# Substitutions in a minibinder against a nucleotidyltransferase domain

The target is a polymerase beta nucleotidyltransferase domain-containing protein from Ignavibacteria bacterium RIFOXYC2_FULL_35_21; the sequence shown may be just one domain of it.

Target sequence: MAITQENIQMAIDMARDYGATKIVLFGSAINEPEKANDLDLAVDGIKGFKIFSYGNRLEEMLNIHVDVIPLDSNSKFIQHILKYGKVIYES

Starting binder, 87 residues: NNMTEEEREKRRKELMELIGEYAVLIINELIKTGKFKKYKGEDSAVHIAYILYKMDKPELFRELGKLSLKELEQGVRLFKRFLREIQ

Structure prediction before any mutation:
């Protein structure tokens, strides 16, 4: 399975429709997109339960496994994502 | 090949209960470790968990019942990951 640039652009376009203001790509798709089985995204701006809906909708459209987490946390994991992840969209 | 309607509804109810259990575990862990104020916010996993934490069982099932099976699966994955990260 490969994560393509078309997959990434769809993730961006859909996230904007859900109100996203920033998206950070993390996980295996950064360094090994051709071998990645998952699209891992940290997003800011998607309110409430809509973050579950965004993840589901994106899985439906791309037919790949998608994990979505909110970016607005002080957790060490989010701090790691902000430092080492790839910002793919920021309004 | 696909799940029957009865199997799907049973699975949806299982996921709703699991999300509620994770929400309780998340909030209790943050309170126990003194981290709740640090993590509190409207746009975070903690905000969502806290909303669910405050619901009684009928309200939890009513609100989560609005979600599809796949949306509930997304919720379980998010909460499970987050709980591991704060422990």
């Amino acid at each position: 399975m490969a994560i393509t640039q078309e997959n990434i652009q769809m993730a961006i376009d859909m996230a904007r429709d859900y109100g996203a203001t920033k998206i950070v790509l993390f996980g295996s798709a950064i360094n090994e997109p051709e071998k990645a089985n998952d699209l891992d995204l940290a997003v800011d701006g998607i309110k409430g339960f809509k973050i579950f809906s965004y993840g589901n909708r994106l899985e439906e459209m791309l037919n790949i496994h998608v994990d979505v987490i909110p970016l607005d946390s002080n957790s060490k994991f989010i701090q790691h994502i902000l430092k080492y992840g790839k910002v793919i969209y920021e309004s | 090949n696909n799940m029957t309607e009865e199997e799907r509804e049973k699975r949806r109810k299982e996921l709703m209960e699991l999300i509620g259990e994770y929400a309780v575990l998340i909030i209790n862990e943050l309170i126990k470790t003194g981290k709740f104020k640090k993590y509190k916010g409207e746009d975070s996993a903690v905000h969502i968990a806290y909303i669910l934490y405050k619901m009684d069982k009928p309200e939890l099932f009513r609100e989560l019942g609005k979600l599809s099976l796949k949306e509930l699966e997304q919720g379980v994955r998010l909460f499970k990951r987050f709980l591991r990260e704060i422990q």

The site on the target includes a helical stretch from Phe49 to Glu60, a strand from His65 to Pro70, and a loop from Leu71 to Ser75. It offers a mixture of hydrophobic, polar and charged groups.

All structures and binding outcomes here are computed predictions, not experimental measurements. Each trial makes substitutions in the working design, the best binder so far, and is compared with it. The first working design is the starting binder, which the model cannot place on the target with confidence.

## Trial 1: Phe82→Leu

Phe82→Leu, in the binder's fourth helix, ranks lower. An aromatic ring gives way to a smaller, branched side chain. Neither version has a reliable placement, so no particular contact explains the drop, and Phe82 stays.

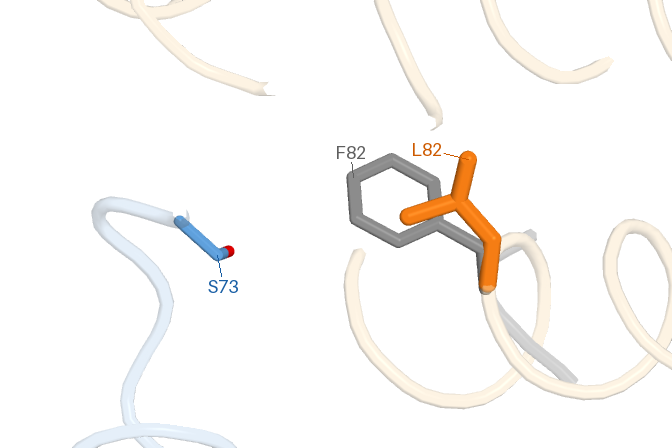
Phe82→Leu near target Ser73, with the old side chain gray, the new one orange and target residues blue. In every panel, a dashed line is a polar contact in that particular model; the discussion ignores those that don't recur across predictions.

## Trial 2: Tyr39→Lys and Leu78→Arg

The predicted effect of Tyr39→Lys, in a loop, with Leu78→Arg, in the fourth helix, is negative. Both put a flexible positive side chain in place of an uncharged one. The binding geometry remains uncertain, and the two effects cannot be separated. Neither is kept.

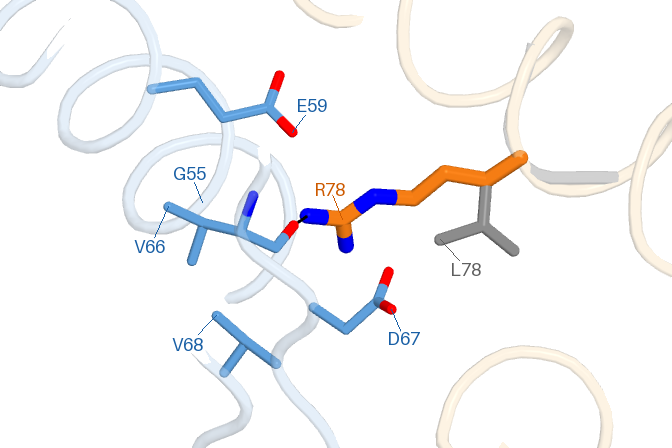
Leu78→Arg with target Glu59, Val66 and Asp67, the old binder laid onto the new pose.

## Trial 3: Arg81→His

With Arg81→His in the fourth helix, the binder is less likely to bind, by the model. Histidine is shorter than arginine and usually neutral. Lost reach or charge may matter, though there is no dependable complex to confirm this. Arg81 stays.

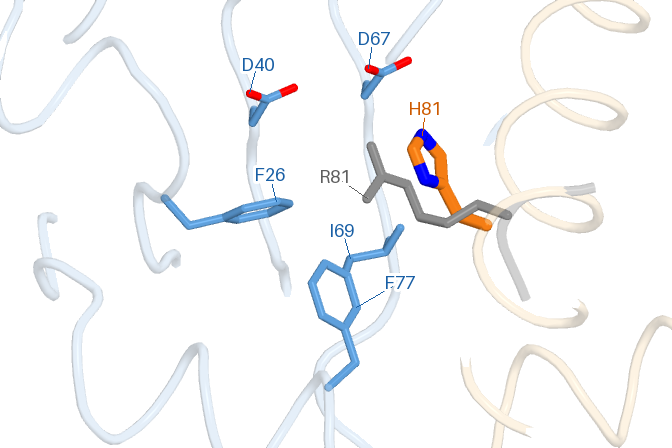
Arg81→His near target Asp40, Asp67 and Ile69.

## Trial 4: Arg77→Met

Arg77→Met, one helical turn earlier, ranks lower. Methionine keeps much of arginine's length but lacks its charge and hydrogen-bond donors. That suggests the polar tip is useful, although neither version docks convincingly. The substitution is dropped.

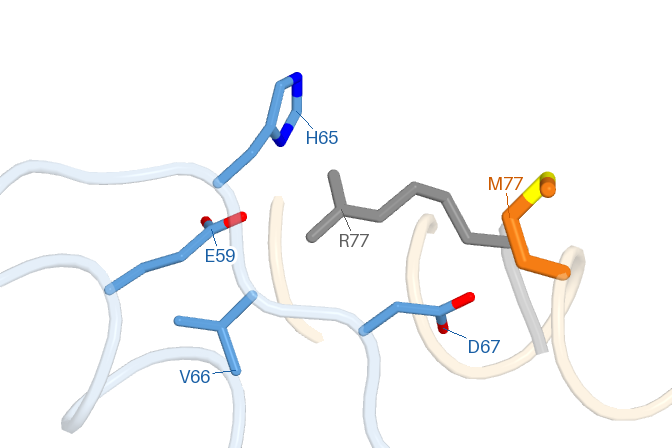
Arg77→Met near target Glu59, Val66 and Asp67.

## Trial 5: Gln74→Asn

For Gln74→Asn, also in the fourth helix, the predicted effect is negative. The amide survives on a side chain one carbon shorter, and asparagine suits helices less well. With the placement still unsettled, either could be the cause. Gln74 remains.

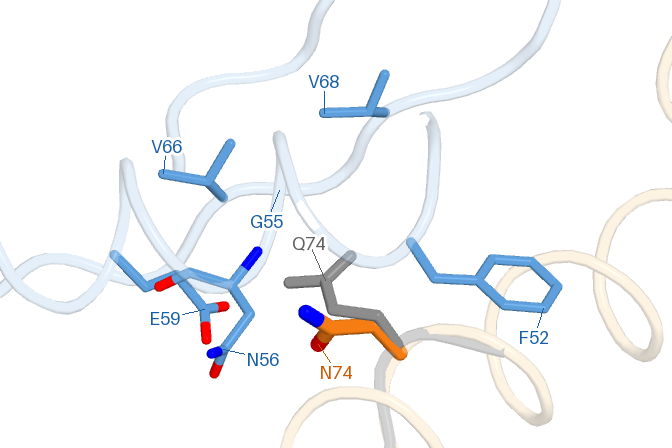
Gln74→Asn near target Phe52, Gly55 and Asn56.

## Trial 6: Ser68→Thr

Ser68→Thr, in the loop before the fourth helix, ranks about the same. Threonine retains the hydroxyl and adds a methyl group. It only grazes target Asn56, offering little new interface, and the working design keeps its serine.

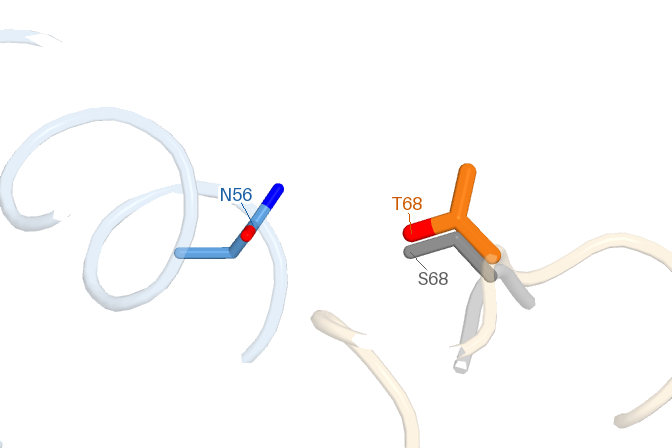
Ser68→Thr beside target Asn56.

## Trial 7: Tyr39→Val and Arg81→Tyr

Together, Tyr39→Val and Arg81→Tyr rank lower. The binder's loop loses an aromatic ring and hydroxyl, and its fourth helix loses a positive charge. No trustworthy placement emerges. The result agrees with Arg81→His, but either substitution could be responsible, and both are discarded.

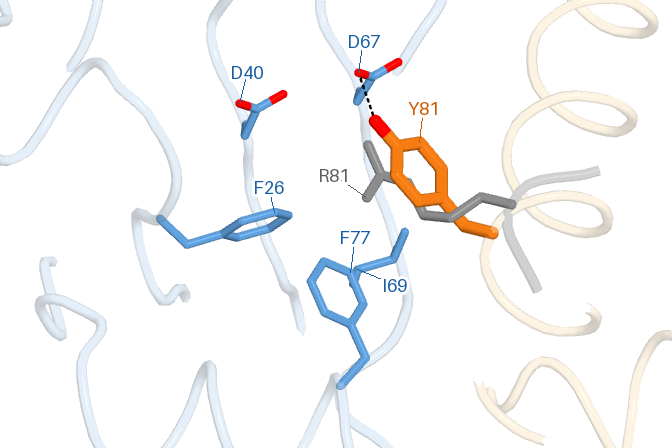
Arg81→Tyr near target Asp40, Asp67 and Phe77.

## Trial 8: Lys70→Glu and Glu71→Tyr

Lys70→Glu and Glu71→Tyr, neighbors early in the fourth helix, make binding less likely, by the model. One reverses a charge and the other trades an acid for a bulky ring. The docking is too uncertain to explain the result, and neither is retained.

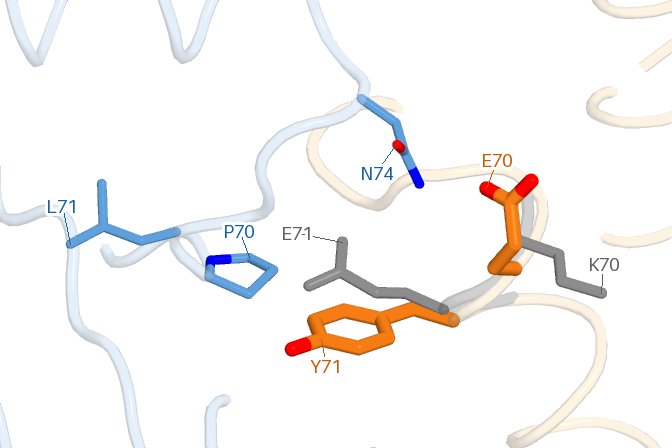
Lys70→Glu and Glu71→Tyr with target Pro70, Leu71 and Asn74, the old binder laid onto the new pose.

## Trial 9: Phe82→Tyr

The predicted effect of Phe82→Tyr is positive. The binder can now be placed on the target, with Tyr82 just brushing target Ser73. That light contact explains little alone. Since leucine here ranked lower, a plausible reading is that the ring is useful and the added hydroxyl suits the target's polar loop. Tyr82 enters the working design.

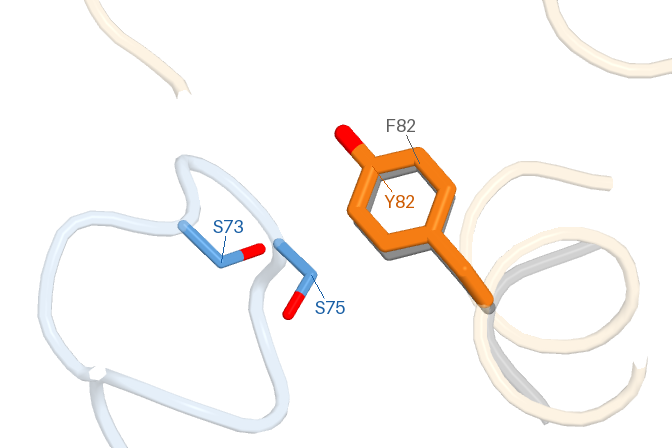
Phe82→Tyr near target Ser73 and Ser75.

## Trial 10: Glu42→Asn

Glu42→Asn, in the loop before the second helix, ranks higher. Both residues hydrogen-bond to target Asn74 through their own backbone, so that contact does not explain the gain. Next door, binder Asp43 switches its hydrogen bond from target Ser73 to Asn74. The loop may settle better, or benefit from less negative charge near target Asp72. Asn42 is carried forward.

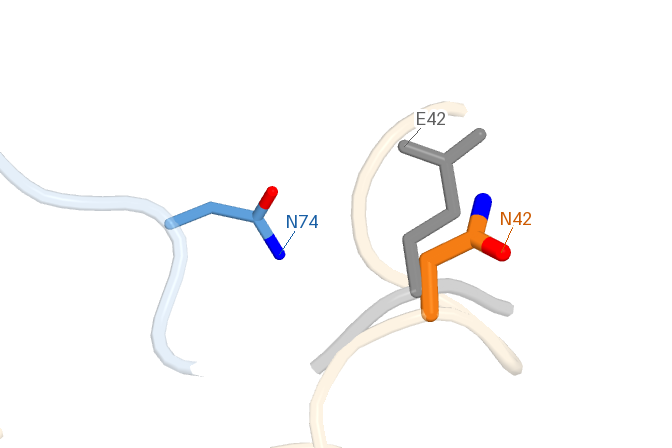
Glu42→Asn beside target Asn74.

## Trial 11: Ser44→Lys

Ser44→Lys, in the same binder loop, ranks far lower. Serine rests against target Pro70 and hydrogen-bonds to target Asp72 through both its backbone and its hydroxyl. With lysine, the model no longer finds a reliable placement. Although a positive charge might seem attractive beside an aspartate, this close fit probably needs a small side chain. Ser44 stays.

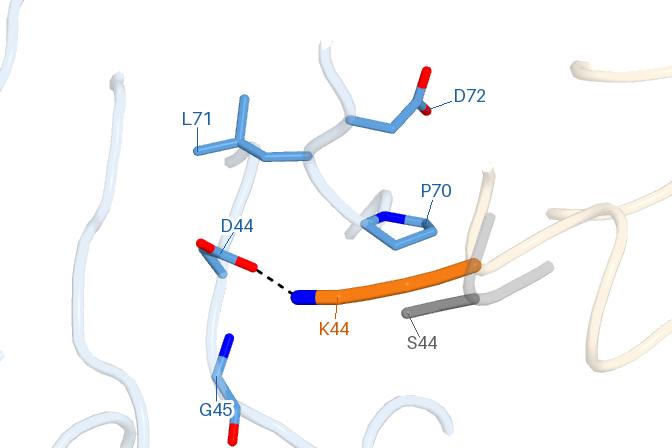
Ser44→Lys near target Asp44, Pro70 and Asp72.

## Trial 12: Arg77→Tyr and Arg81→Glu

The predicted effect of Arg77→Tyr with Arg81→Glu is strongly negative. In the working design, binder Arg77 forms salt bridges with target Glu59 and Asp67, lies against His65 and hydrogen-bonds to the Val66 backbone. Binder Arg81 also pairs with target Asp67 and contacts target Phe77.

The variant has no settled placement. Removing both positive charges and bringing an acid toward this acidic patch is the likely reason, though each substitution's share is unknown. Both arginines are retained.

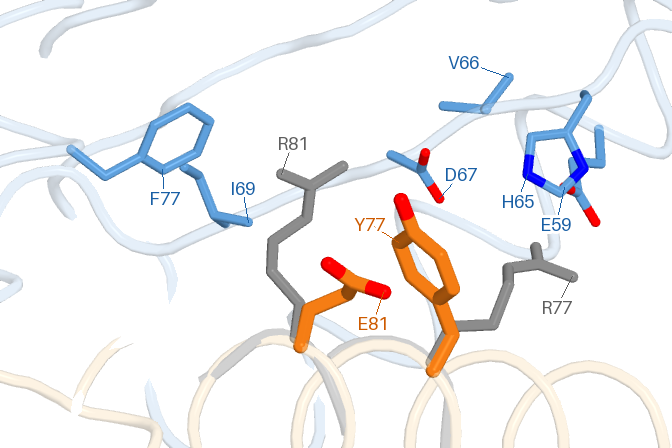
Arg77→Tyr and Arg81→Glu with target Glu59, Asp67 and Phe77, the variant laid onto the earlier design's pose.

## Trial 13: Glu85→Arg

With Glu85→Arg, near the end of the fourth helix, the binder is much less likely to bind, by the model. Glu85 lies against target Phe77, whereas the variant cannot be docked dependably. That contact hardly accounts for so large a drop. Perhaps the new charge repels binder Arg81, one turn away. Glu85 stays.

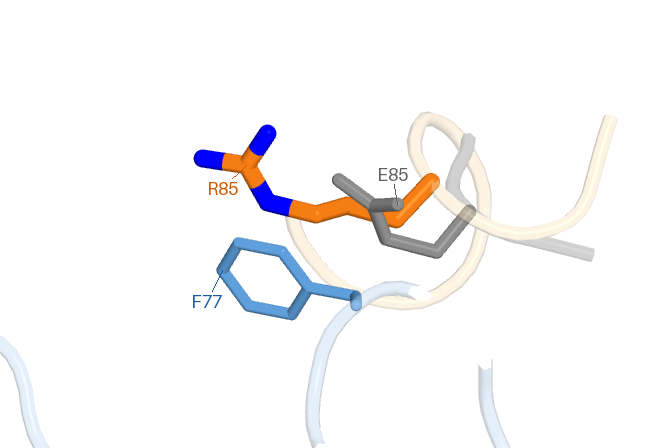
Glu85→Arg beside target Phe77.

## Trial 14: Ser68→Ala

Ser68→Ala ranks far lower. Serine makes only glancing contact with target Asn56, yet with alanine the placement becomes unreliable. Threonine was tolerated in the starting binder, so the hydroxyl may serve the binder's own structure, perhaps by capping the fourth helix. Ser68 is kept.

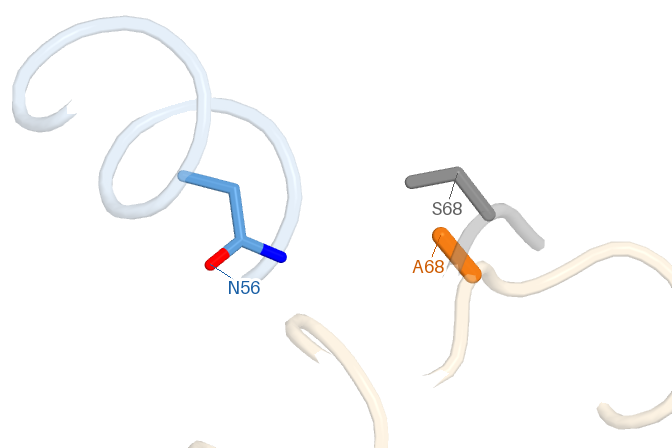
Ser68→Ala beside target Asn56.

## Trial 15: Arg77→Lys

For Arg77→Lys, the predicted effect is negative. Lysine preserves the salt bridge to target Glu59 and the hydrogen bond to the Val66 backbone, but loses Asp67 and His65. Charge alone seems insufficient: arginine's broad guanidinium group can span both acids, while lysine's compact tip apparently cannot. The working design keeps Arg77.

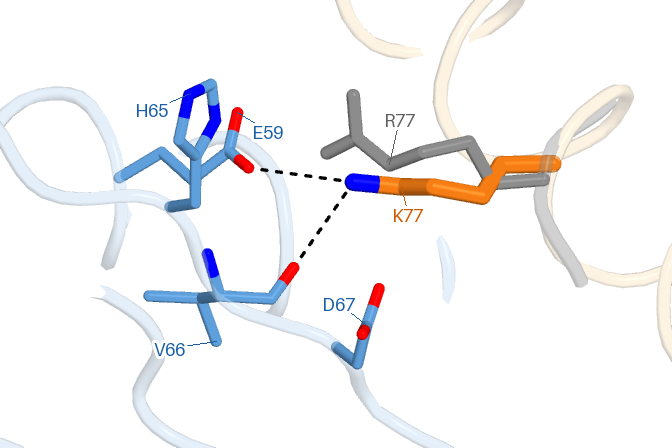
Arg77→Lys among target Glu59, His65, Val66 and Asp67.

## Trial 16: Gln74→Ser

Gln74→Ser ranks far lower. Glutamine lies along target Phe52, Gly55 and Asn56, and hydrogen-bonds to Glu59 and the Val66 backbone, linking the target's helix and strand. With serine, the model loses confidence in the complex. Together with the asparagine result, this suggests that a polar group needs glutamine's reach here. Gln74 stays.

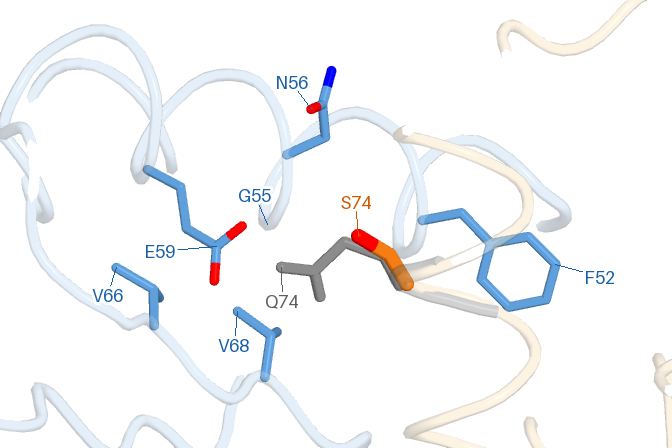
Gln74→Ser among target Phe52, Gly55, Glu59 and Val66.

## Trial 17: Ile48→Gln

Ile48→Gln, in the binder's second helix, makes binding much less likely, by the model. Isoleucine sits against target Gly48 and Phe49, while the glutamine variant has no dependable placement. A polar amide is probably a poor partner for the phenylalanine ring, and may also disturb the binder's own packing. Ile48 is retained.

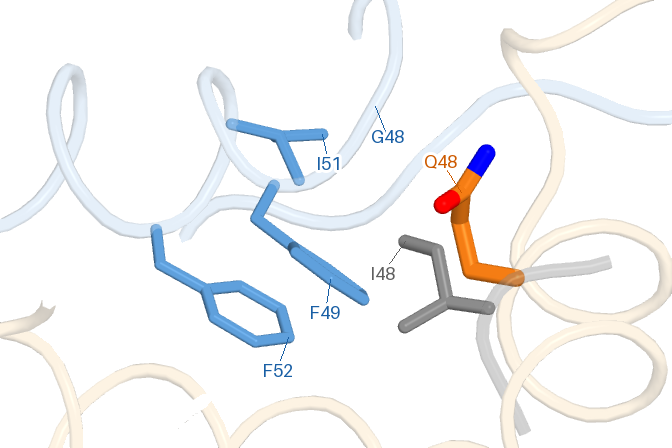
Ile48→Gln near target Gly48, Phe49 and Phe52.

## Trial 18: Lys35→Glu and Leu78→Gln

Lys35→Glu, in a loop, with Leu78→Gln, in the fourth helix, ranks far higher. Binder Lys35 had no lasting target contact; Glu35 touches target Ser75 and hydrogen-bonds to the Lys76 backbone. Binder Leu78 lay against target Ile51, Phe52 and Pro70; Gln78 contacts Phe52 and Val68 and hydrogen-bonds to the Ile51 backbone. Glutamine may suit this spot because it combines a nonpolar stem with a partner for a backbone group.

The binder also shifts on the target. Its Ile19 now meets target Phe52, its Tyr39 leaves target Asn74 to contact and hydrogen-bond with Asp72, and its Asn42 loses the backbone bond to Asn74. The gain belongs to the pair and this rearrangement, since neither substitution is tested alone. Both are kept.

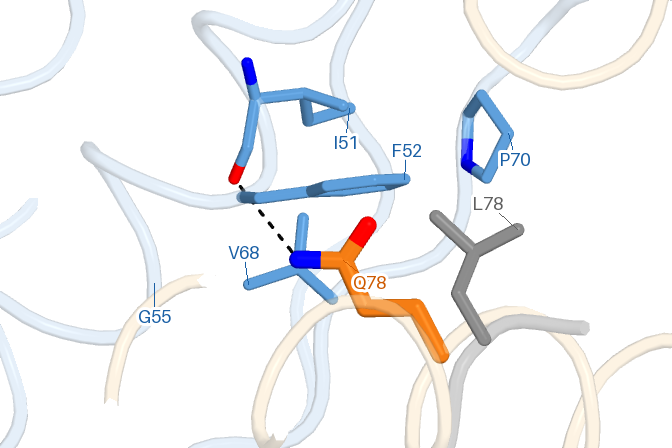
Leu78→Gln among target Ile51, Phe52, Val68 and Pro70.

## The final design

The best design overall carries Lys35→Glu, Glu42→Asn, Leu78→Gln and Phe82→Tyr. It ranks far higher than the start, and its interface is predicted with confidence.

Final sequence: NNMTEEEREKRRKELMELIGEYAVLIINELIKTGEFKKYKGNDSAVHIAYILYKMDKPELFRELGKLSLKELEQGVRQFKRYLREIQ

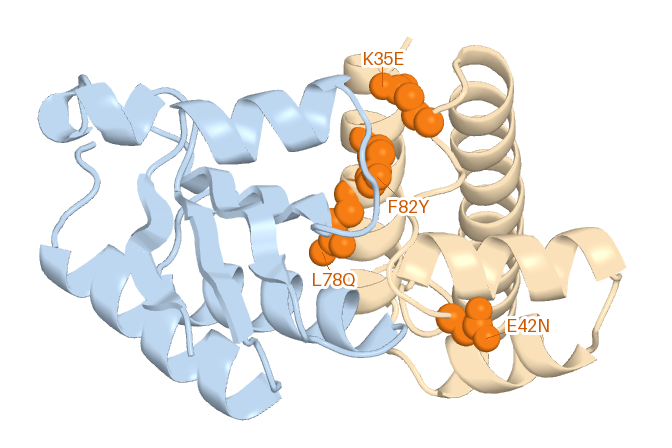
The whole final complex, with the target pale blue, the binder pale orange and side chains that differ from the start as orange spheres.

## What this target wants from a binder

The predictions favor a fourth helix with long polar side chains facing the target. Binder Gln74 and Gln78 lie against target Phe52 and, in the final complex, hydrogen-bond to the backbones of Gly55 and Ile51, respectively. Binder Arg77 bridges target Glu59 and Asp67, while binder Arg81 bridges Asp40 and Asp67. Binder Tyr82 lays its ring against target Ile69 and Pro70 and hydrogen-bonds to Asp72 and Ser73.

The target's aromatic patch appears to want nonpolar cover. Binder Ala45, Ile48, Ala49, Leu60 and Leu64 surround target Phe49, while binder Ile19, Ala45 and Phe79 meet Phe52. Of these, only position 48 was tested.

Along the target's loop, the model favors hydrogen-bonding partners: a small serine at binder position 44 and Tyr39 for target Asp72, and binder Glu35 for the Lys76 backbone. The support for Tyr39, Glu35 and Gln78 comes from paired substitutions and modelled contacts.

In the binder, the predictions argue against shortening Gln74, replacing Arg77 or Arg81, losing the ring at 82, making position 48 polar, or removing the hydroxyl at 68. They also disfavor lysine at 44 and arginine at 85. Despite the site's acidic residues, positive charge appears useful only where its shape and position fit.